# Redesigning a minibinder against a DUF2442 domain-containing protein

The target is a DUF2442 domain-containing protein from Bacteroidota.

Target sequence: MKNNIKIEEVGDINSDYPYLEVFFNDESSPFLEVSIYNEELSFKIYPIRKDIILTNQEWDYINKTANEFLPRALKNEDDYLNWQG

Starting binder: SLEKKLDKLLKKLEKALDKKGKEGKKMKKKLKKALKEAKKDPKKSVKDVIFNYWKVFKEALKVIKGDKIIIDFGDIEVEIEGGVIRAKPLNENN

This is the structural model for those sequences.
């Protein structure tokens, strides 16, 4: 329990893909959004603090989550078959 | 188990869709079909099902557009509000 961040996966009816929002545990606004642009990860940084400081463990958590997220999100777009059922 | 969690998710969504008439009924059928397919891979999490099947859930959310729906799955909480669905970790960094 050493991380001071949480990652929420978000689906919005106005977006073709789900995306990730990364929050500090004590904040209601994310400091990082991870989305898909041109089939690649895109990172939008929100400067909610003067400096955004992450430990190695926090960075590893974000990086692992984002890299697992990308192929799942792309598969959903390519795999409309699961919906036709 | 994934099956029990998906049944819980479906039940909550069906309650909201039942309020939406013919469009709601049509969407319930589509959602049931998608979740039946999702149950064939019990290693997936509920979060993976929702977001791997995003096109289906997106259509369902367009129909629901209503009150806040909160579903607690133990390790995550799923919150639906205003055309947005969120998978919120409740325990250590999931």
């Amino acid at each position: 329990m050493k991380n001071n961040i949480k990652i929420e996966e978000v689906g919005d009816i106005n977006s073709d893909y789900p995306y990730l929002e990364v929050f500090f545990n004590d904040e209601s606004s994310p400091f990082l959004e991870v989305s898909i642009y041109n089939e690649e990860l895109s990172f939008k940084i929100y400067p909610i603090r003067k400096d955004i400081i992450l430990t190695n463990q926090e960075w590893d958590y974000i990086n692992k989550t984002a890299n697992e997220f990308l192929p799942r999100a792309l598969k959903n777009e390519d795999d409309y078959l699961n919906w036709q059922g | 188990s994934l099956e029990k969690k998906l049944d819980k998710l479906l039940k909550k969504l069906e309650k909201a869709l039942d309020k939406k008439g013919k469009e709601g009924k049509k969407m319930k059928k589509k959602l049931k079909k998608a979740l039946k397919e999702a149950k064939k891979d019990p290693k997936k999490s509920v979060k993976d099902v929702i977001f791997n099947y995003w096109k289906v859930f997106k259509e369902a959310l367009k129909v629901i557009k209503g009150d806040k729906i909160i579903i607690d799955f133990g390790d995550i909480e799923v919150e639906i509000e205003g055309g947005v669905i969120r998978a919120k970790p409740l325990n250590e960094n999931n």

Every structure and outcome here is computed, and none is measured.

## Strand 3 and the binder's helices

Round 1 swaps Lys30→Trp and Ile85→His in the starting binder, and the variant ranks far lower. Originally, Lys30 rests against target Trp83, while Ile85 covers target Gly11 and shares a backbone hydrogen bond with it. The variant cannot be placed reliably on the target, and neither swap can be blamed alone.

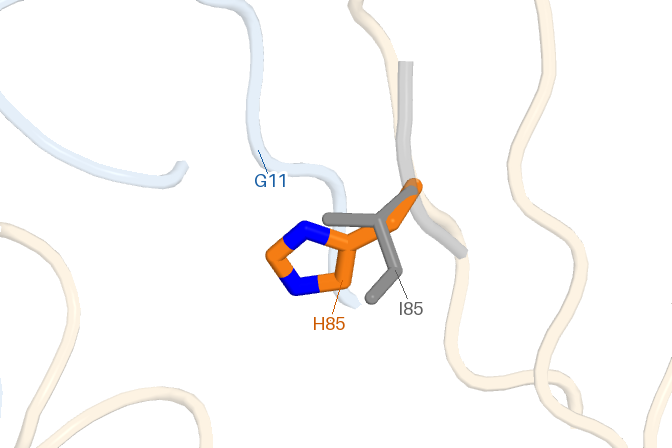
Ile85→His beside target Gly11, with the old side chain gray, the new one orange and the target blue. In every panel, a dashed line is a polar contact in that particular model; the text goes by what most predictions agree on, which may be fewer bonds.

In round 2, Arg86→Lys with Ala87→Val scores below the start, which remains the current lead. Lys86 still touches target Val10 but lacks arginine's salt bridges to target Glu8 and Glu21. Val87 keeps the backbone bond to target Glu9. Positive charge alone may be insufficient, since arginine's broad guanidinium group can span two carboxylates more readily than lysine's amine.

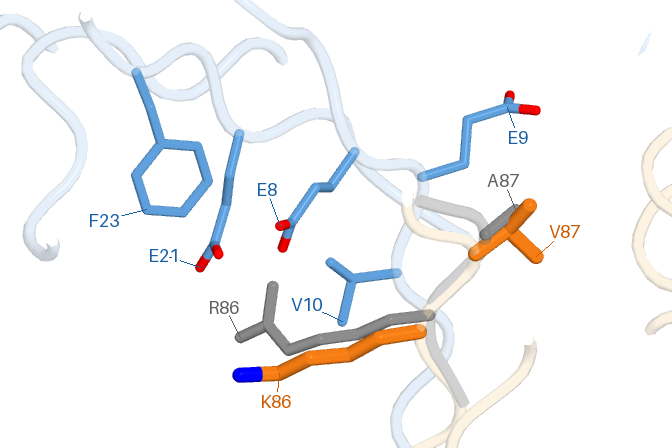
Arg86→Lys and Ala87→Val with target Glu8, Glu9, Val10 and Glu21.

Round 3 introduces Asp48→Arg and Lys55→His in helix 3, and the design ranks higher, becoming the current lead. Position 48 trades a salt bridge with target Arg72 for one with target Glu9, although it now lies near Arg72's like charge. His55 keeps the contact with target Tyr80 and adds a hydrogen bond to target Glu77. Binder Asn52 also gains one to target Asn76. Either swap could carry the benefit.

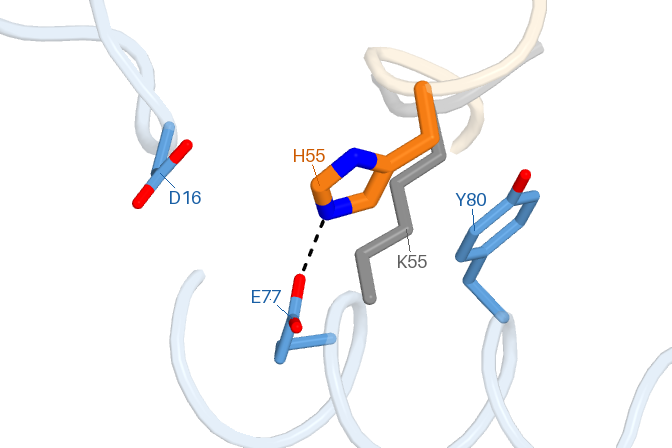
Lys55→His with target Asp16, Glu77 and Tyr80.

With Ile85→Gln and Arg86→His, the round 4 variant is far less likely to bind, by the model. No dependable complex emerges. Judging from the lead, glutamine puts a polar group over target Gly11, and the shorter, mostly neutral histidine probably cannot replace the bridges to target Glu8 and Glu21.

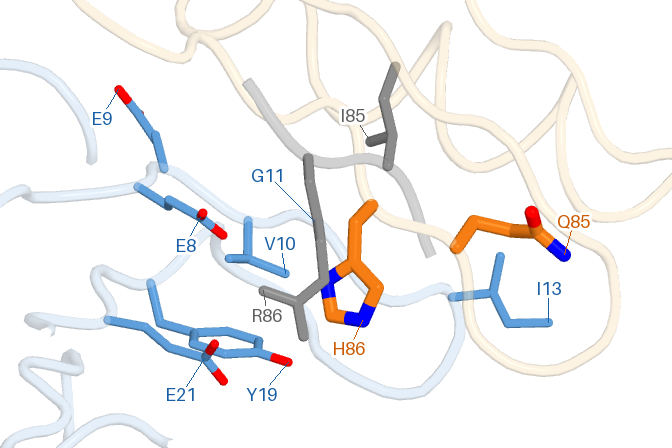
Ile85→Gln and Arg86→His, laid onto the earlier pose, with target Glu8, Val10, Gly11 and Glu21.

## The binder's C-terminal loop

Round 5 pairs Glu92→Phe with Asn93→Phe and scores above the lead, so both swaps carry forward. Previously, Glu92 has no lasting partner and Asn93 only grazes target Lys2. Now Phe92 lies against target Asn4, Ile5, Lys6 and Asn25. Phe93 meets target Ile5, Gln57, Glu58 and Tyr61, and its backbone bonds to that of Ile5. Binder Pro89 also reaches target Lys6. The rings plausibly anchor a loose tail by burying surface around target Ile5.

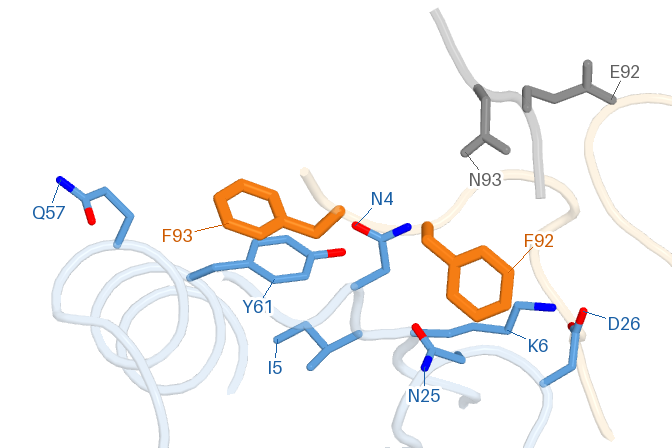
Glu92→Phe and Asn93→Phe near target Ile5, Lys6, Asn25 and Tyr61, with the old binder laid onto the new pose.

## The contact face of binder helix 3

Round 6 tries Phe51→His and Lys62→Arg, which together rank far lower. Phe51 sits against target Glu9, Val10 and Pro18. Histidine hydrogen-bonds to Glu9 but leaves the other two for target Phe69, Arg72 and Ala73. Arg62 stays on target Ile13 and adds a bond to its backbone. The new hydrogen bonds may fail to repay the loss of phenylalanine's nonpolar contacts.

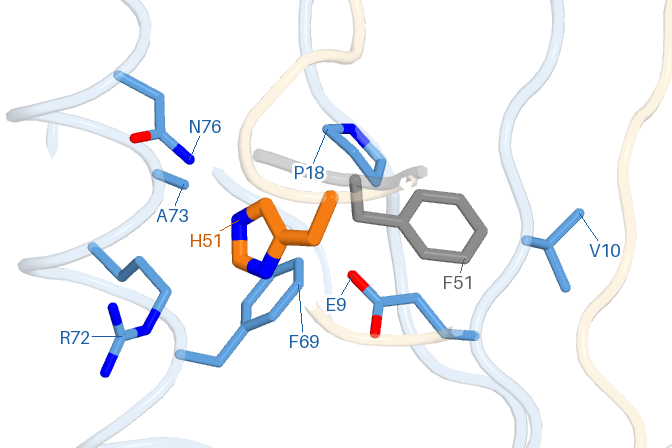
Phe51→His with target Glu9, Val10, Pro18, Phe69 and Arg72.

Asn52→Lys, alone in round 7, makes the design more likely to bind, by the model, and gives the new current lead. Lysine gives up the hydrogen bond to target Asn76 but still leans on it, and forms a salt bridge with target Asp79 despite nearby target Lys75. Elsewhere, binder Lys33 bonds to the backbone of target Gln84 and binder Glu37 to target Trp83, while binder Arg48 loses its bridge to target Glu9. The gain belongs to this swap, probably through both the new charge pair and these wider adjustments.

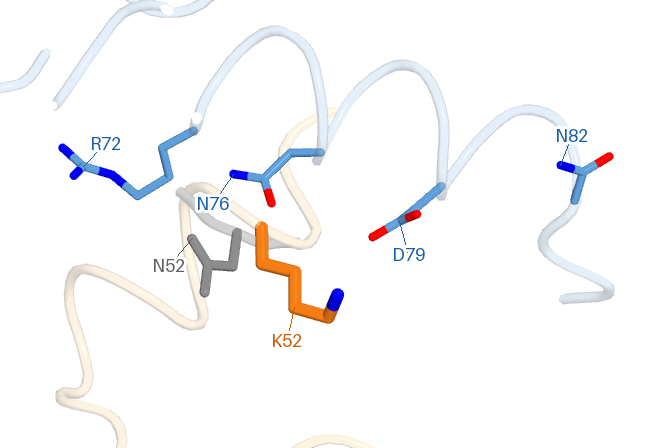
Asn52→Lys with target Arg72, Asn76 and Asp79.

## Around target Glu8, Ile13 and Trp83

Round 8 combines Val56→Met and Arg86→Ile, and scores below the lead. Methionine loses valine's contact with target Trp83, and binder Lys30 and Lys33 also let go of the target's C-terminal end. Ile86 touches target Glu8 and Val10 but has no charge for arginine's salt bridges. Either loss could explain the decline.

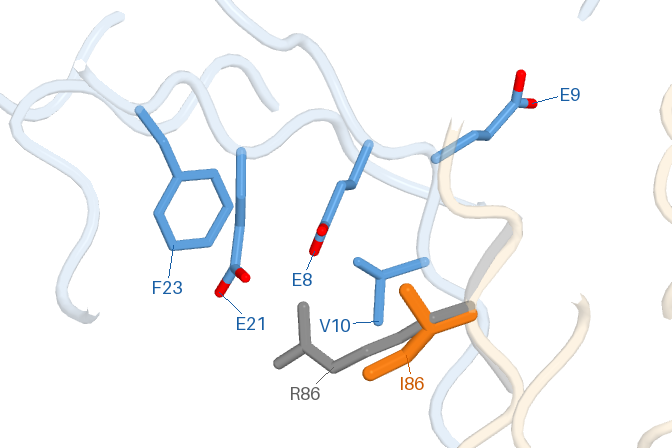
Arg86→Ile with target Glu8, Val10 and Glu21.

In round 9, Leu61→Ala and Phe92→His rank far lower. The small alanine hardly reaches target Ile13, which leucine covers. His92 holds none of phenylalanine's contacts around target Ile5 and Lys6, and binder Pro89 slips off Lys6 too. Both swaps reduce nonpolar surface, a likely shared cause.

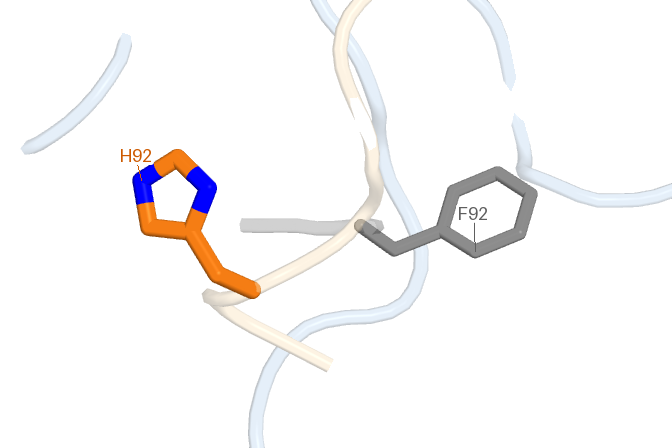
Phe92→His, with the old binder laid onto the new pose and no target residue near enough to draw.

Round 10 tests Lys58→Arg, which scores about level with the lead and is not kept. Both side chains touch target Ile13 and form a salt bridge with target Asp16, while a hydrogen bond moves from the backbone of target Ser15 to that of Ile13. Either long, positive residue appears to serve here.

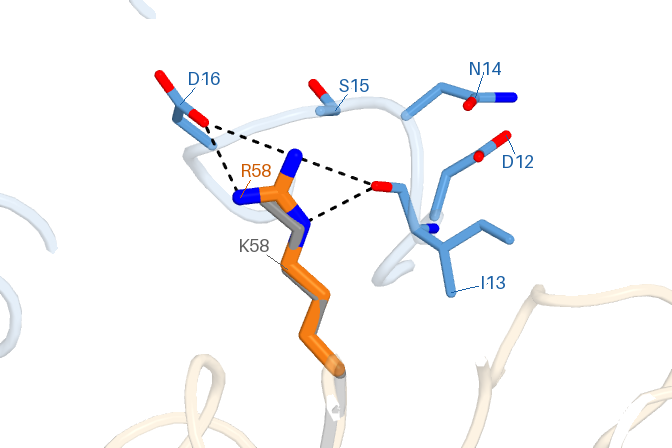
Lys58→Arg with target Ile13, Ser15 and Asp16.

Glu37→Asp and Arg86→Glu leave the round 11 design far less likely to bind, by the model. Its position on the target is uncertain, so any explanation rests on the lead. Glu86 would face target Glu8 and Glu21 with a repelling charge, and the shorter Asp37 might miss the hydrogen bond to target Trp83.

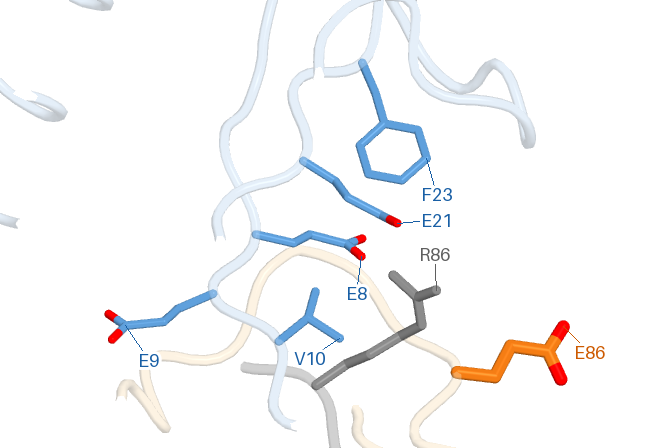
Arg86→Glu, laid onto the earlier pose, with target Glu8, Val10 and Glu21.

## Along the target's C-terminal helix and chain ends

Round 12 makes Arg48→Glu and His55→Lys, and ranks about the same, leaving the lead unchanged. Glu48 drops the contact with target Arg72 and finds no stable partner. Lys55 remains against target Asp16 and Tyr80, and replaces the hydrogen bond to target Glu77 with a salt bridge. Both positions seem tolerant, though opposing effects could be cancelling.

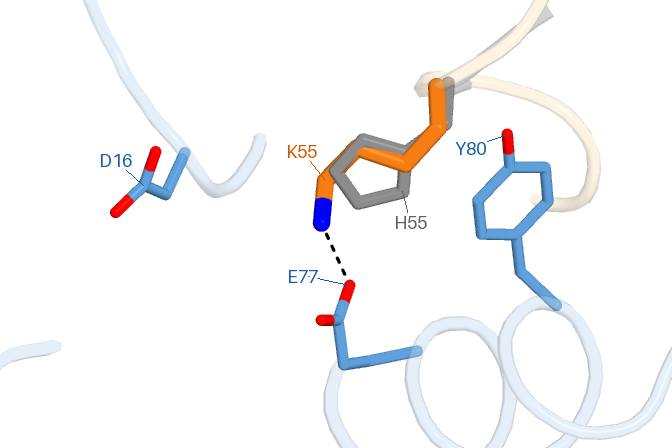
His55→Lys with target Asp16, Glu77 and Tyr80.

In round 13, Lys33→Glu with Phe92→Lys scores below the lead. Glu33 loses lysine's hold on target Gln84 and Gly85, and neighbouring binder residues withdraw from target Trp83. Lys92, like histidine before it, does not settle on the patch around target Ile5. A restored bridge from binder Arg48 to target Glu9 apparently cannot compensate.

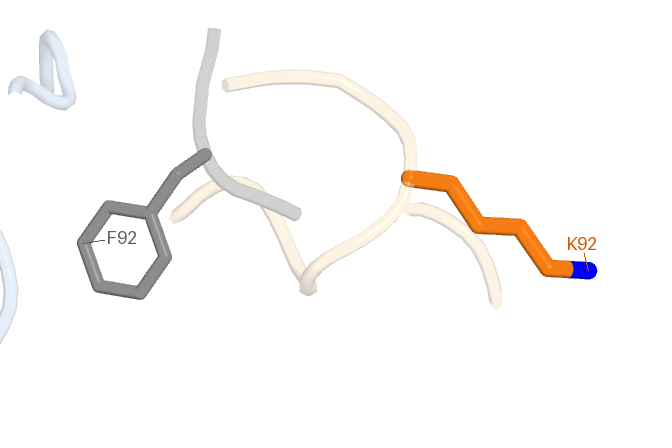
Phe92→Lys, with the old binder laid onto the new pose and no target residue within drawing range.

## The paired strands

Round 14 brings Ile85→Glu and Ala87→Gly, and the variant ranks far lower. In the lead, these positions make backbone bonds to target Gly11 and Glu9, but the variant yields no trustworthy arrangement. Glycine may loosen the strand, while glutamate adds negative charge beside an already acidic stretch of the target.

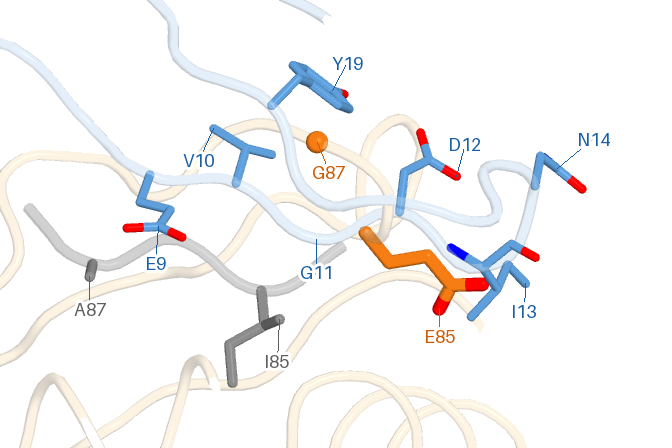
Ile85→Glu and Ala87→Gly, laid onto the earlier pose, with target Glu9, Gly11 and Asp12.

Lys62→His and Pro89→Leu score far below the lead in round 15. His62 retains contact with target Ile13, but Leu89 abandons proline's seat on target Lys6, Ile7 and Glu8. Binder Lys88 and Phe92 also part from target Glu8 and Ile5, respectively. Proline's rigid ring may be steering the tail toward the target.

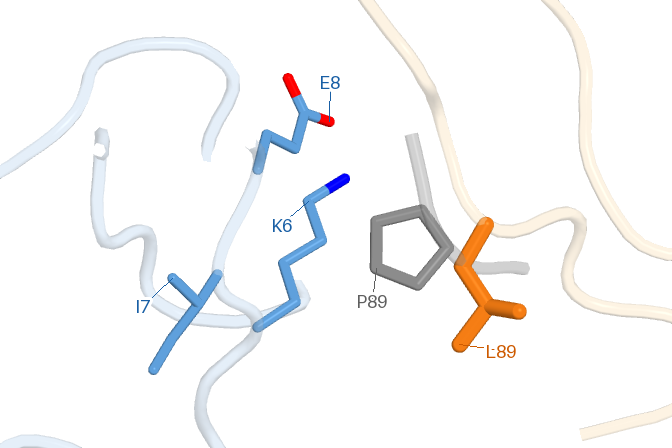
Pro89→Leu with target Lys6, Ile7 and Glu8.

Round 16 joins Ala34→Ile to Ala87→Tyr, and the model makes binding far less likely. Ile34 still meets target Trp83, although binder Lys30 and Lys33 lose their contacts nearby. Tyr87 forfeits alanine's backbone bond to target Glu9 and only brushes the strand, suggesting that a large ring obstructs close pairing.

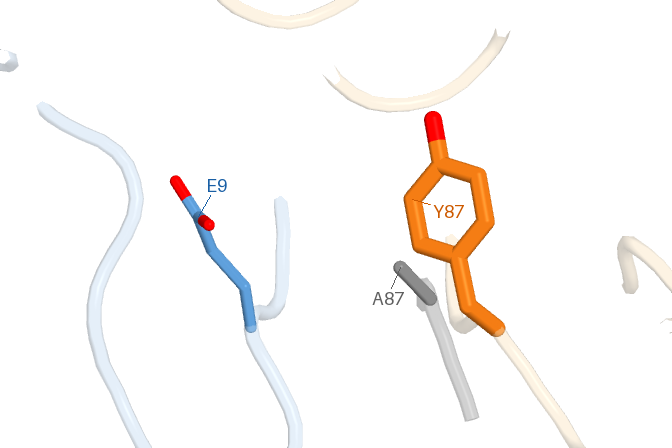
Ala87→Tyr beside target Glu9.

## The surface around target Gly11 and Pro18

With Phe51→Thr and Trp54→Leu, round 17 ranks far lower. In the lead, both rings touch target Pro18. Trp54 also spans target Gly11, Asp12, Ile13 and Tyr17, and hydrogen-bonds to the backbone at target Ser15 and Asp16. The variant has no reliable docking, plausibly because smaller side chains underfill this surface and leucine lacks tryptophan's hydrogen-bond donor.

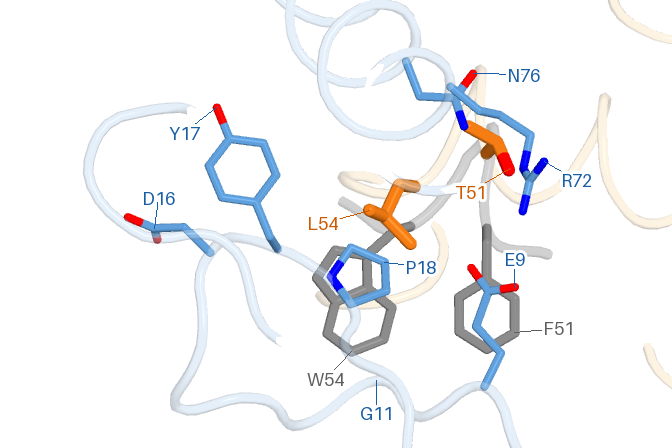
Phe51→Thr and Trp54→Leu, laid onto the earlier pose, with target Glu9, Gly11, Tyr17 and Pro18.

Round 18 swaps Phe51→Ile and Lys52→Glu, and scores below the lead. Ile51 keeps target Pro18 but, like histidine earlier, leaves target Val10 for Phe69, Arg72 and Ala73, so shape may matter as well as hydrophobicity. Glu52 bridges to target Lys75 in place of Asp79, and the hydrogen bonds to target Trp83 and Gln84 gained in round 7 disappear.

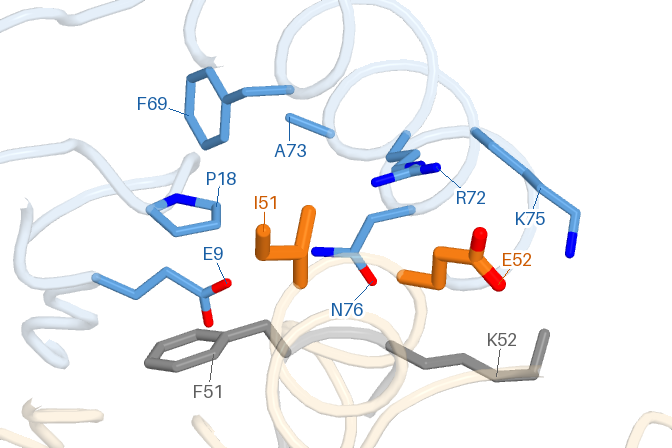
Phe51→Ile and Lys52→Glu with target Pro18, Phe69, Arg72 and Lys75.

In round 19, Ile85→Met and Pro89→Met rank far lower. Met85 preserves the backbone bond to target Gly11 without isoleucine's close fit against it. Met89 merely skims target Ile7, and binder Phe92 and Phe93 lose, respectively, their contact and backbone bond with target Ile5. As in round 15, replacing proline accompanies a loosened tail, though neither round isolates it.

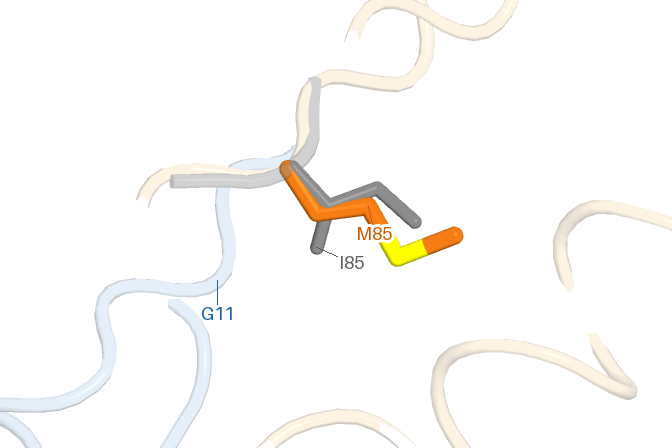
Ile85→Met beside target Gly11.

## The whole interface

The best design is the lead from round 7, which ranks far above the start and carries Asp48→Arg, Asn52→Lys, Lys55→His, Glu92→Phe and Asn93→Phe.

Final binder: SLEKKLDKLLKKLEKALDKKGKEGKKMKKKLKKALKEAKKDPKKSVKRVIFKYWHVFKEALKVIKGDKIIIDFGDIEVEIEGGVIRAKPLNFFN

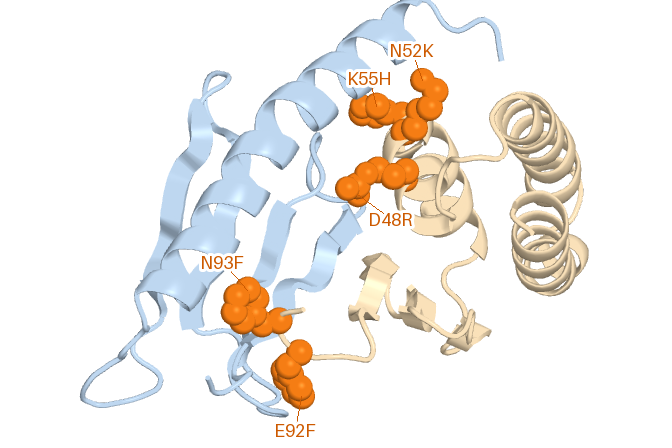
The final complex, with the target pale blue, the binder pale orange and side chains that differ from the start as orange spheres.

The predictions favor a binder strand that pairs with the target backbone from Glu9 to Ile13, with branched, nonpolar Ile85, small Ala87, and Arg86 bridging target Glu8 and Glu21. Beyond it, they favor Pro89 and phenylalanines at 92 and 93 around target Ile5.

On helix 3, they favor aromatic Phe51 and Trp54 over target Pro18, Leu61 against target Ile13, lysine at 52 toward target Asp79, and lysine or arginine at 58 toward target Asp16. Binder Val56 and helix 2 appear to hold target Trp83, while binder positions 48 and 55 look more permissive.

Most swaps come in pairs, so individual preferences remain largely inferred. With that caution, the predictions favor avoiding polar residues at binder positions 51, 85 and 92, bulk or glycine at 87, and replacement of Trp54, Arg86 or Pro89.